# Antibody Fv variants against a DUF1801 domain-containing protein

The target was a DUF1801 domain-containing protein from Bacteroidota.

Target sequence: MKAIDEFYHRQPEPQRAYFLFLREFILGIDPLINESLKYGMPFFSVNGKMFCYLWFHKKYRLPYFGIVEGTLVCDDDFIAEKRARMKILLIESYDDLPLGKIQTTITALLPHYI

Starting Fv, with heavy (HC) and light (LC) chains each numbered sequentially: VH: QVKLVESGGGVVQPGRSLRLSCEASGFTFSEYGMHWVRQAPGKGLEWVAVIRPVNNITYYADSVKGRFTISRDNSKNTVFMQMDSLRAEDTAVYYCHRVESRFRRYYSYWGQGTLVTVSS VL: DIQMTQSPSTLSASVGDRVTITCRASQSVYNRLAWYQQKAGKAPKLLIYKISNLQSGVPSRFSGSGSETDFTLTISSLQPDDVATYYCQQSYGETKTFGQGTKVEIK

The predicted pose of the binder on its target:
């Protein structure tokens, strides 16, 4: 089992289901997007440049969608907290999948990496 | 415009079954959990059940576990609730309900409700 | 399930009075606490989300406070339009429990 597959496989439910769903959703946005496990976290890249990632917010016990270059995002739903560069979109409940927002954000980001 | 329309309420005898439907429009249905909330006449709100958008994971209030089954059909933008072994205490208006929660905003949407009366 | 206990069950006050409704959770719900207003024959209306955030269109005389397990809805100056039943709801747990409700009346 590859390290990135093992990362997803060992997540407890319900996080595992949401991470697996978001993984497939992000990879499906553009065929140029590929994935790797970096710093213990799943990262997504285009042209060898990492641009977003998935992780888990320890305080809220919820997944989040992270943007490496947070300054490229003007949407108020993305927050920095104490991050100097990155911003995150917290998936604030398991009842609410912000798929449209994720797709819009990635689509707007890709020209900066192609 | 988010719209939720419940149907399927009526008068039934104890021990019988009913199936409620809630037809949704104005949002991407498959991205949201759908809830049922009920209110007995003259009583407070009681959360009943949820079906989540991923893997159709469900949770129920203890008062309905084993008797009620929530389900959804994303191709029809519809959530259902199969209510079996109905009791007099299940008499209520049943609301279809959905929220949208973000860091800086929150929306709460309700249908108009459908009345279920369980009476001999 | 997380139990939500509201107090009082019924509250009678004069126009202009400061009104306070409390809600206590059986365990921490962090900031996943909302207040709803319900008028007779209507669906509930969201007033406050995440403890203290006032929903758009809700008069500024409504405010929310609290943390973890103890929460308060305050109406700074009761108006006739505020006659309603008020519910707290937690949305932290797997189930989304409501308080029993507080009926607010004008003397």
């Amino acid at each position: 089992m590859k390290a990135i597959d093992e990362f997803y496989h060992r997540q407890p439910e319900p996080q595992r289901a949401y991470f697996l769903f978001l993984r497939e959703f992000i990879l499906g946005i553009d065929p140029l997007i590929n994935e790797s496990l970096k710093y213990g976290m799943p990262f997504f890249s285009v042209n060898g440049k990492m641009f977003c990632y998935l992780w888990f917010h320890k305080k809220y016990r919820l997944p989040y969608f992270g943007i490496v270059e947070g300054t490229l995002v003007c949407d108020d739903d993305f927050i920095a907290e104490k991050r100097a560069r990155m911003k995150i979109l917290l998936i604030e409940s398991y009842d609410d999948l912000p798929l449209g927002k994720i797709q819009t954000t990635i689509t707007a980001l890709l020209p900066h990496y192609i | 415009q988010v719209k939720l329309v419940e149907s399927g309420g009526g008068v039934v005898q104890p021990g019988r079954s009913l199936r409620l439907s809630c037809e949704a429009s104005g949002f991407t249905f498959s991205e949201y959990g759908m809830h049922w909330v009920r209110q007995a006449p003259g009583k407070g709100l009681e959360w009943v059940a949820v079906i989540r958008p991923v893997n159709n994971i469900t949770y129920y209030a203890d008062s309905v576990k084993g008797r009620f089954t929530i389900s959804r059909d994303n191709s029809k933008n519809t959530v259902f609730m199969q209510m079996d072994s109905l009791r007099a205490e299940d008499t209520a208006v049943y609301y279809c309900h959905r929220v949208e929660s973000r860091f800086r905003r929150y929306y709460s949407y309700w249908g108009q409700g459908t009345l279920v009366t369980v009476s001999s | 399930d997380i139990q939500m206990t509201q107090s009082p069950s019924t509250l009678s006050a004069s126009v202009g009075d400061r009104v306070t409704i409390t809600c206590r959770a059986s365990q921490s719900v962090y900031n996943r606490l909302a207040w709803y207003q319900q008028k007779a024959g209507k669906a509930p209306k969201l007033l406050i989300y995440k403890i203290s955030n006032l929903q758009s269109g809700v008069p500024s005389r409504f405010s929310g406070s609290g943390s973890e397990t103890d929460f308060t809805l305050t109406i700074s100056s009761l108006q006739p339009d505020d006659v309603a039943t008020y519910y707290c709801q937690q949305s932290y747990g797997e189930t989304k429990t409501f308080g029993q409700g507080t009926k607010v009346e004008i003397k």

All structures and outcomes below are unverified computational predictions, not measurements.

## HC R102->Y

HC R102, in CDR-H3, lay against target D77 and formed a salt bridge with D96. With tyrosine there, predicted binding was improved, and this candidate became the template for further changes. The ring contacted D77 and K101, perhaps suiting that mixed-charge patch better than a cation did.

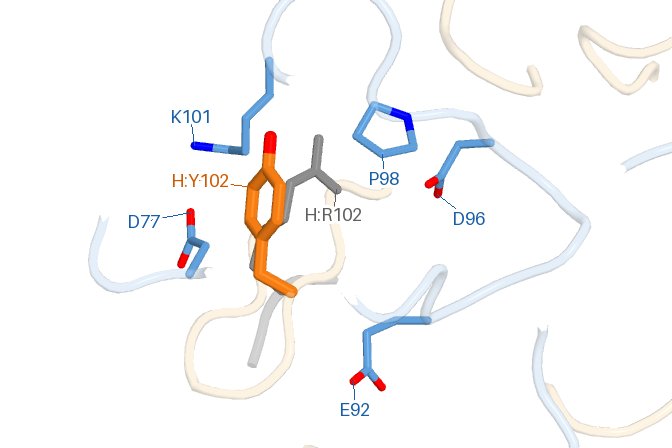
HC R102->Y near target D77, D96 and K101, with the old side chain gray, the new one orange and target residues blue. In every panel, a dashed line is a polar contact in that particular model; the description keeps to bonds found in a majority of the models.

## HC N55->Y

HC N55, in CDR-H2, only grazed target A17. The candidate was predicted to bind far more weakly and was discarded. The Fv docked differently and the tyrosine found no lasting partner, suggesting that the original arrangement could not accommodate its bulk.

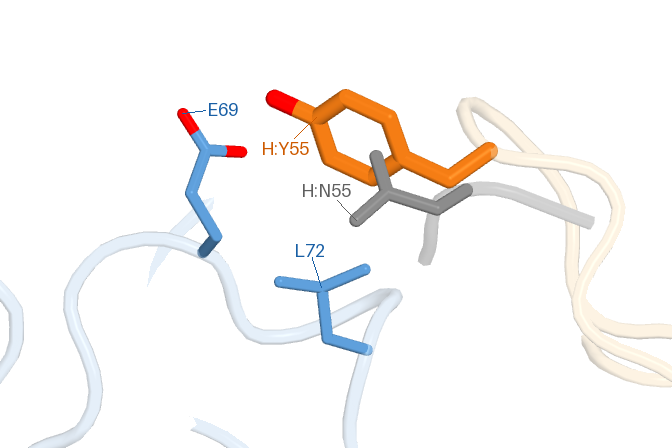
HC N55->Y with target E69 and L72, the old binder superposed on the new pose.

## HC G33->K/R105->N

HC G33, in CDR-H1, made a backbone-to-backbone hydrogen bond with target D95, while HC R105 paired with D77 but sat near the like-charged K101. The modelled interaction became much weaker, and the template stood. No reliable docking emerged. Crowding at the glycine site or loss of the salt bridge could have been responsible.

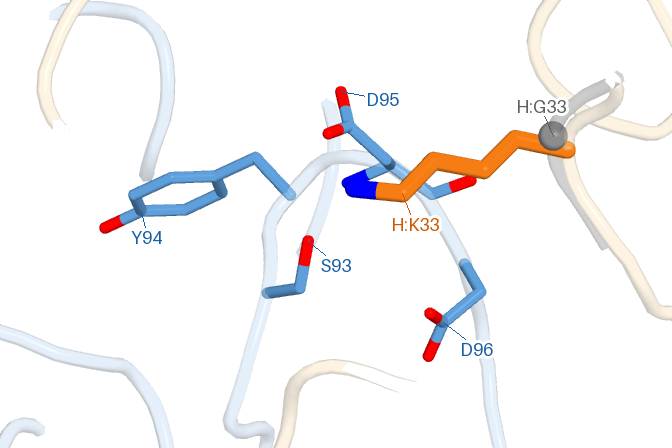
HC G33->K near target D95 and D96, the variant superposed on the earlier pose.

## HC E31->R/F103->I/R104->D and LC Y30->Q

HC E31 touched target L99 and hydrogen-bonded to the backbone of L97 and G100. HC F103 met Y60 and I79, HC R104 bonded to the D76 backbone, and LC Y30 rested against Y60. This candidate underperformed badly in silico and was dropped. Its placement was uncertain, although removing aromatic contacts and putting aspartate near acidic D76 were both plausible liabilities.

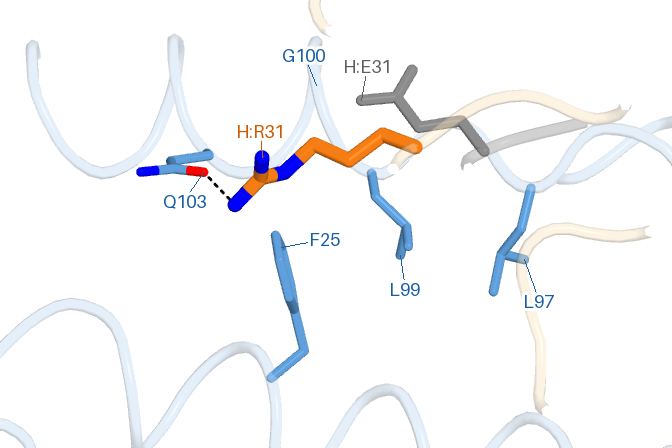
HC E31->R near target L97, L99 and G100.

## LC R32->K/K96->N

LC R32, in CDR-L1, engaged target E92 through a salt bridge and a bond to its backbone; LC K96, in CDR-L3, paired with D95. Predicted binding was reduced, so neither change was kept. Lysine preserved the E92 interactions, whereas asparagine lost touch with the target, making the missing D95 salt bridge the likelier cause.

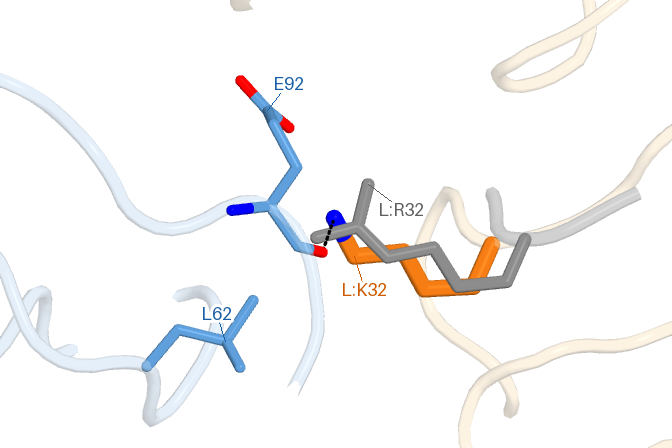
LC R32->K beside target L62 and E92.

## HC Y32->N/G33->N/V54->F/F103->H

HC Y32 and G33 contacted target D96 and D95, respectively. HC V54 nestled among A17, Y18, F21 and L97, and HC F103 met Y60 and I79. Far weaker binding was predicted, and the template was retained. The model could not settle on a complex; enlarging the closely fitted glycine and valine may have obstructed docking.

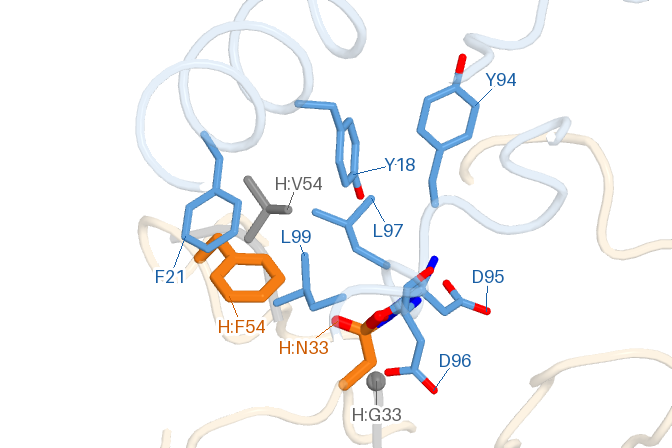
HC V54->F/G33->N near target Y18, F21, D95 and L97.

## HC R52->S/Y102->F/F103->Y/R105->K

HC R52, in CDR-H2, contacted target Y94 and formed a salt bridge with D95. In CDR-H3, HC Y102 touched D77 and K101, HC F103 touched Y60 and I79, and HC R105 paired with D77. The combination sharply weakened the modelled interaction and was rejected.

Serine bonded to Y18 instead, and lysine scarcely reached D77. The new phenylalanine added P98, while the tyrosine kept only I79. Losing the salt bridges and Y94 packing together may have been too costly.

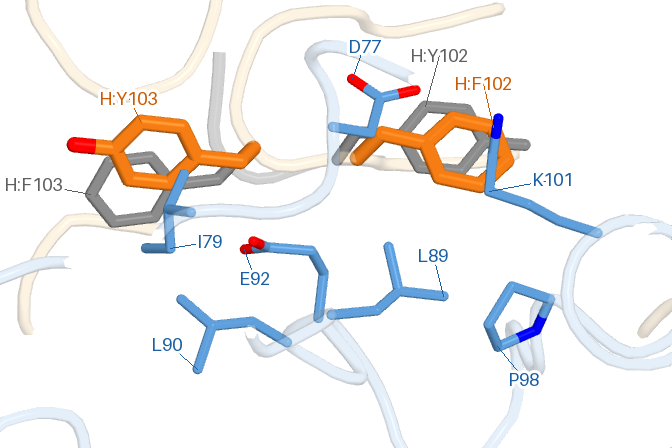
HC Y102->F/F103->Y near target D77, I79, P98 and K101.

## HC R52->L/Y102->R/F103->Y/Y106->R

The template's HC R52 still engaged target Y94 and D95, HC Y102 met D77 and K101, and HC F103 met Y60 and I79. HC Y106 had no stable partner. This candidate outperformed the template in silico and replaced it.

The Fv shifted. Leucine lay against Y94, the restored HC R102 bound D96 by backbone and side chain, and HC Y103 covered P98 and K101; HC R106 remained unengaged. HC N55 and I57 gained contacts with A17 and P14, while HC E31 lost its hold. The benefit probably came from this overall reseating and could not be assigned to one change.

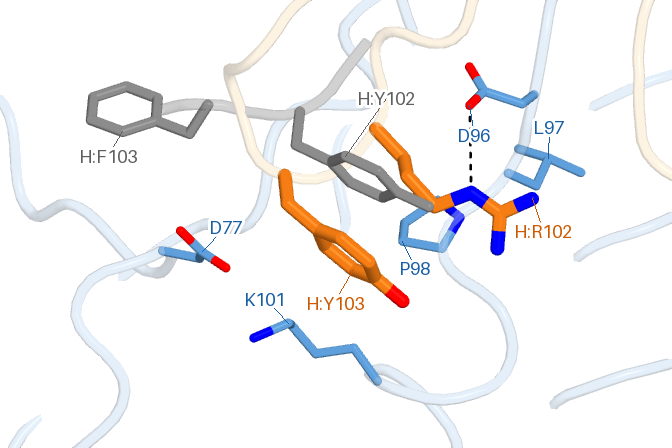
HC Y102->R/F103->Y near target D96, P98 and K101, the old binder superposed on the new pose.

## HC L52->H/V54->M/V99->K/Y103->Q

HC L52 contacted target Y94, HC V54 met A17, Y18 and F21, HC V99 brushed D95, and HC Y103 covered P98 and K101. Predicted binding fell steeply, and the changes were abandoned. Histidine bonded to Y18 and the Y94 backbone, but methionine retained only F21, glutamine only P98, and lysine hardly reached D95. The added polar bonds apparently could not replace the lost packing.

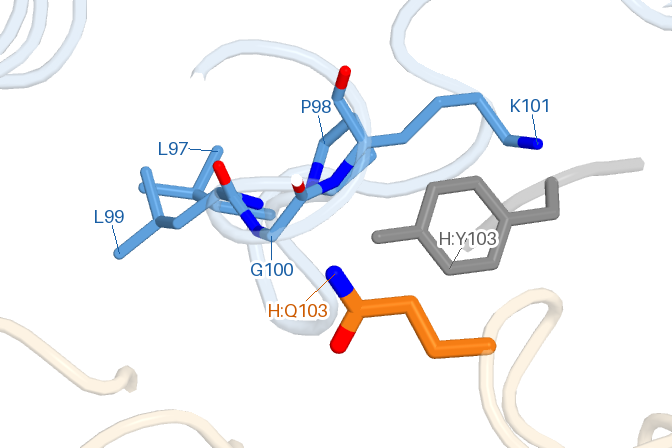
HC Y103->Q near target P98 and K101, the old binder superposed on the new pose.

## HC G33->I/P53->S/E100->L/Y103->W

HC G33 and P53 adjoined target D95, HC E100 sat near the like-charged D96, and HC Y103 lay over P98 and K101. The candidate was predicted to bind much more weakly and was set aside. No dependable complex was obtained. Every candidate replacing HC G33 behaved this way, suggesting little room there, although each carried other changes.

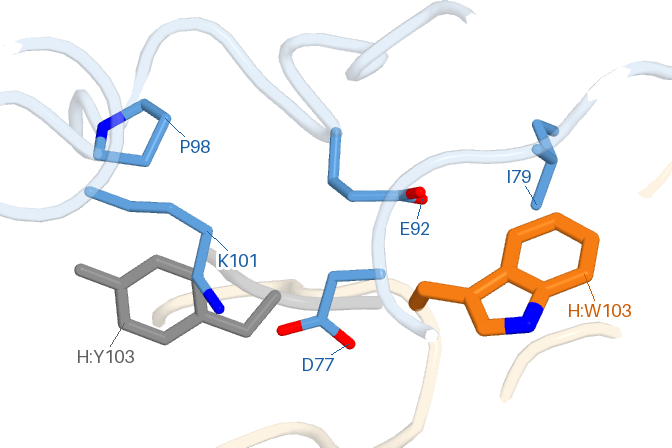
HC Y103->W near target P98 and K101, the variant superposed on the earlier pose.

## HC Y32->K/S101->N

HC Y32 rested against target D96, and HC S101 hydrogen-bonded to S93 and, through backbone, to D96. Predicted binding was essentially unchanged, so the template stayed. Asparagine kept those bonds and lysine added a salt bridge to D96, possibly offset by the loosening of HC R102 from that aspartate.

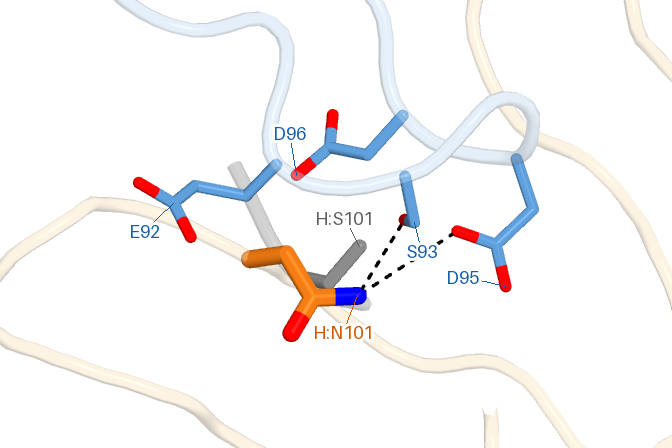
HC S101->N near target S93 and D96.

## HC Y32->K/V50->N

Here the change at HC Y32, beside target D96, accompanied one at HC V50, which skimmed D95. The candidate performed about as well as the template in silico and was not adopted. Asparagine remained marginal. Lysine again paired with D96 as HC R102 lost contacts, suggesting that the cations competed for it.

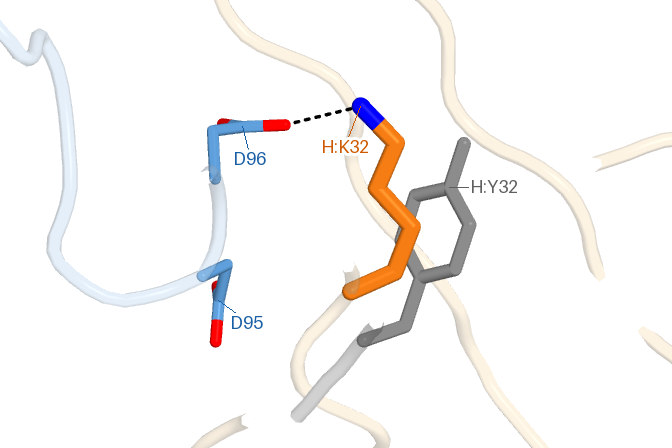
HC Y32->K near target D95 and D96.

## HC Y32->L/Y103->H and LC Y92->F/G93->A

HC Y32 touched target D96, and HC Y103 covered P98 and K101. LC Y92 lay along Y60 and R61 and bonded to the K59 backbone, while LC G93 was unengaged. The modelled interaction got weaker, leaving the template in place.

Leucine kept its contact and alanine made none. Phenylalanine, lacking a hydroxyl, lost the K59 bond, and histidine moved to D77; either difference could have contributed.

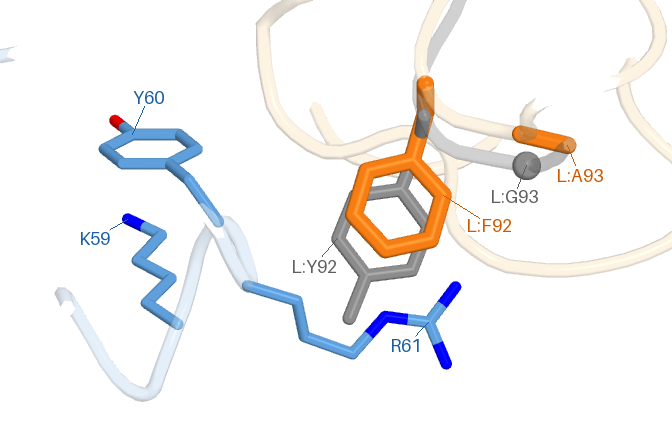
LC Y92->F/G93->A near target K59, Y60 and R61.

## HC P53->A

HC P53, in CDR-H2, pressed against target D95. This single change greatly reduced predicted binding and was not retained. Alanine left D95 and only brushed F21, while HC S101 and R102 lost hydrogen bonds. Proline probably both filled this space and held the loop in shape.

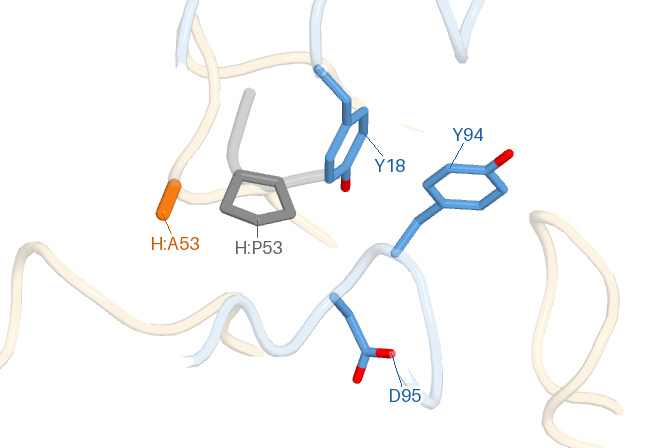
HC P53->A near target Y18, Y94 and D95.

## LC R32->I

LC R32 lay against target Y60 and held E92 by its side chain and backbone. The candidate underperformed in silico, and arginine was kept. Isoleucine just reached Y60 and offered E92 neither charge nor a hydrogen-bond donor, which probably explained the decline.

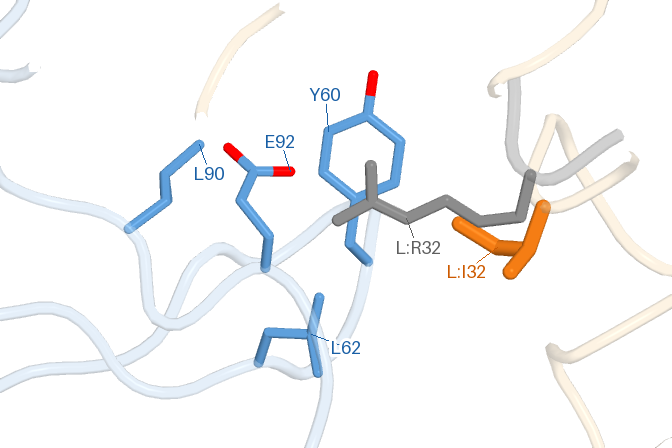
LC R32->I near target Y60 and E92.

## LC S91->Y/E94->M

Neither LC S91 nor LC E94, both in CDR-L3, had a persistent target contact. The candidate was predicted to bind more tightly and became the template. Methionine settled against target Y94, whereas the new tyrosine stayed unengaged. HC R102 gained contact with L97 but lost its D96 salt bridge. Exchanging an acid for a nonpolar group near an acidic loop plausibly helped, though the changes were not tested separately.

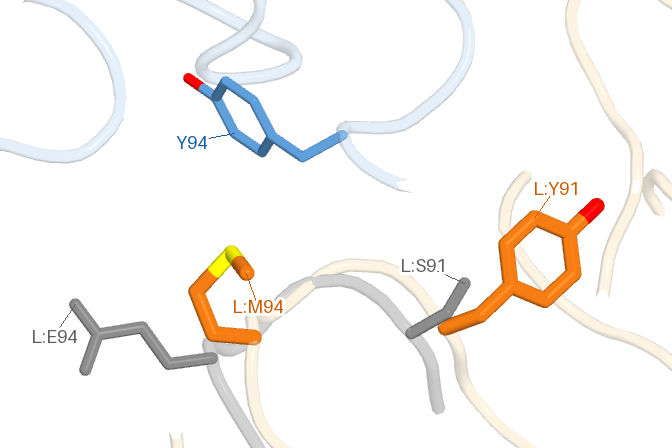
LC E94->M/S91->Y beside target Y94.

## The resulting design

The best design overall carried HC R52->L/F103->Y/Y106->R and LC S91->Y/E94->M, with HC R102 back to its starting identity. It had a confidently modelled interface and was predicted to bind far more tightly than the starting Fv.

Final sequence: VH: QVKLVESGGGVVQPGRSLRLSCEASGFTFSEYGMHWVRQAPGKGLEWVAVILPVNNITYYADSVKGRFTISRDNSKNTVFMQMDSLRAEDTAVYYCHRVESRYRRRYSYWGQGTLVTVSS VL: DIQMTQSPSTLSASVGDRVTITCRASQSVYNRLAWYQQKAGKAPKLLIYKISNLQSGVPSRFSGSGSETDFTLTISSLQPDDVATYYCQQYYGMTKTFGQGTKVEIK

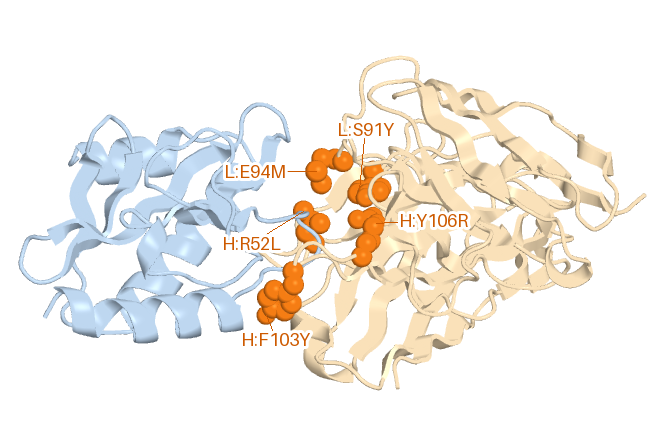
The whole final complex, with the target pale blue, the binder pale orange and side chains differing from the start as orange spheres.

## What the predictions favored

The target loop from E92 to P98 carried the interface. The predictions favored a cation facing E92 (LC R32 and K50), nonpolar side chains against Y94 (HC L52 and LC M94), and a close fit around D95 (HC G33 and P53, with a hydrogen bond from HC H35). Target D96 was served by HC S101 and R102; another cation there brought no net gain.

Around that loop, they favored compact HC V54 against target A17, Y18 and F21, aromatic HC Y103 over P98 and K101, and LC Y92, hydroxyl included, along K59 to R61.

The clearest things to avoid, each tested alone, were alanine at HC 53, tyrosine at HC 55 and isoleucine at LC 32. Enlarging HC G33 or V54 was also disfavored, though only in combination with other changes.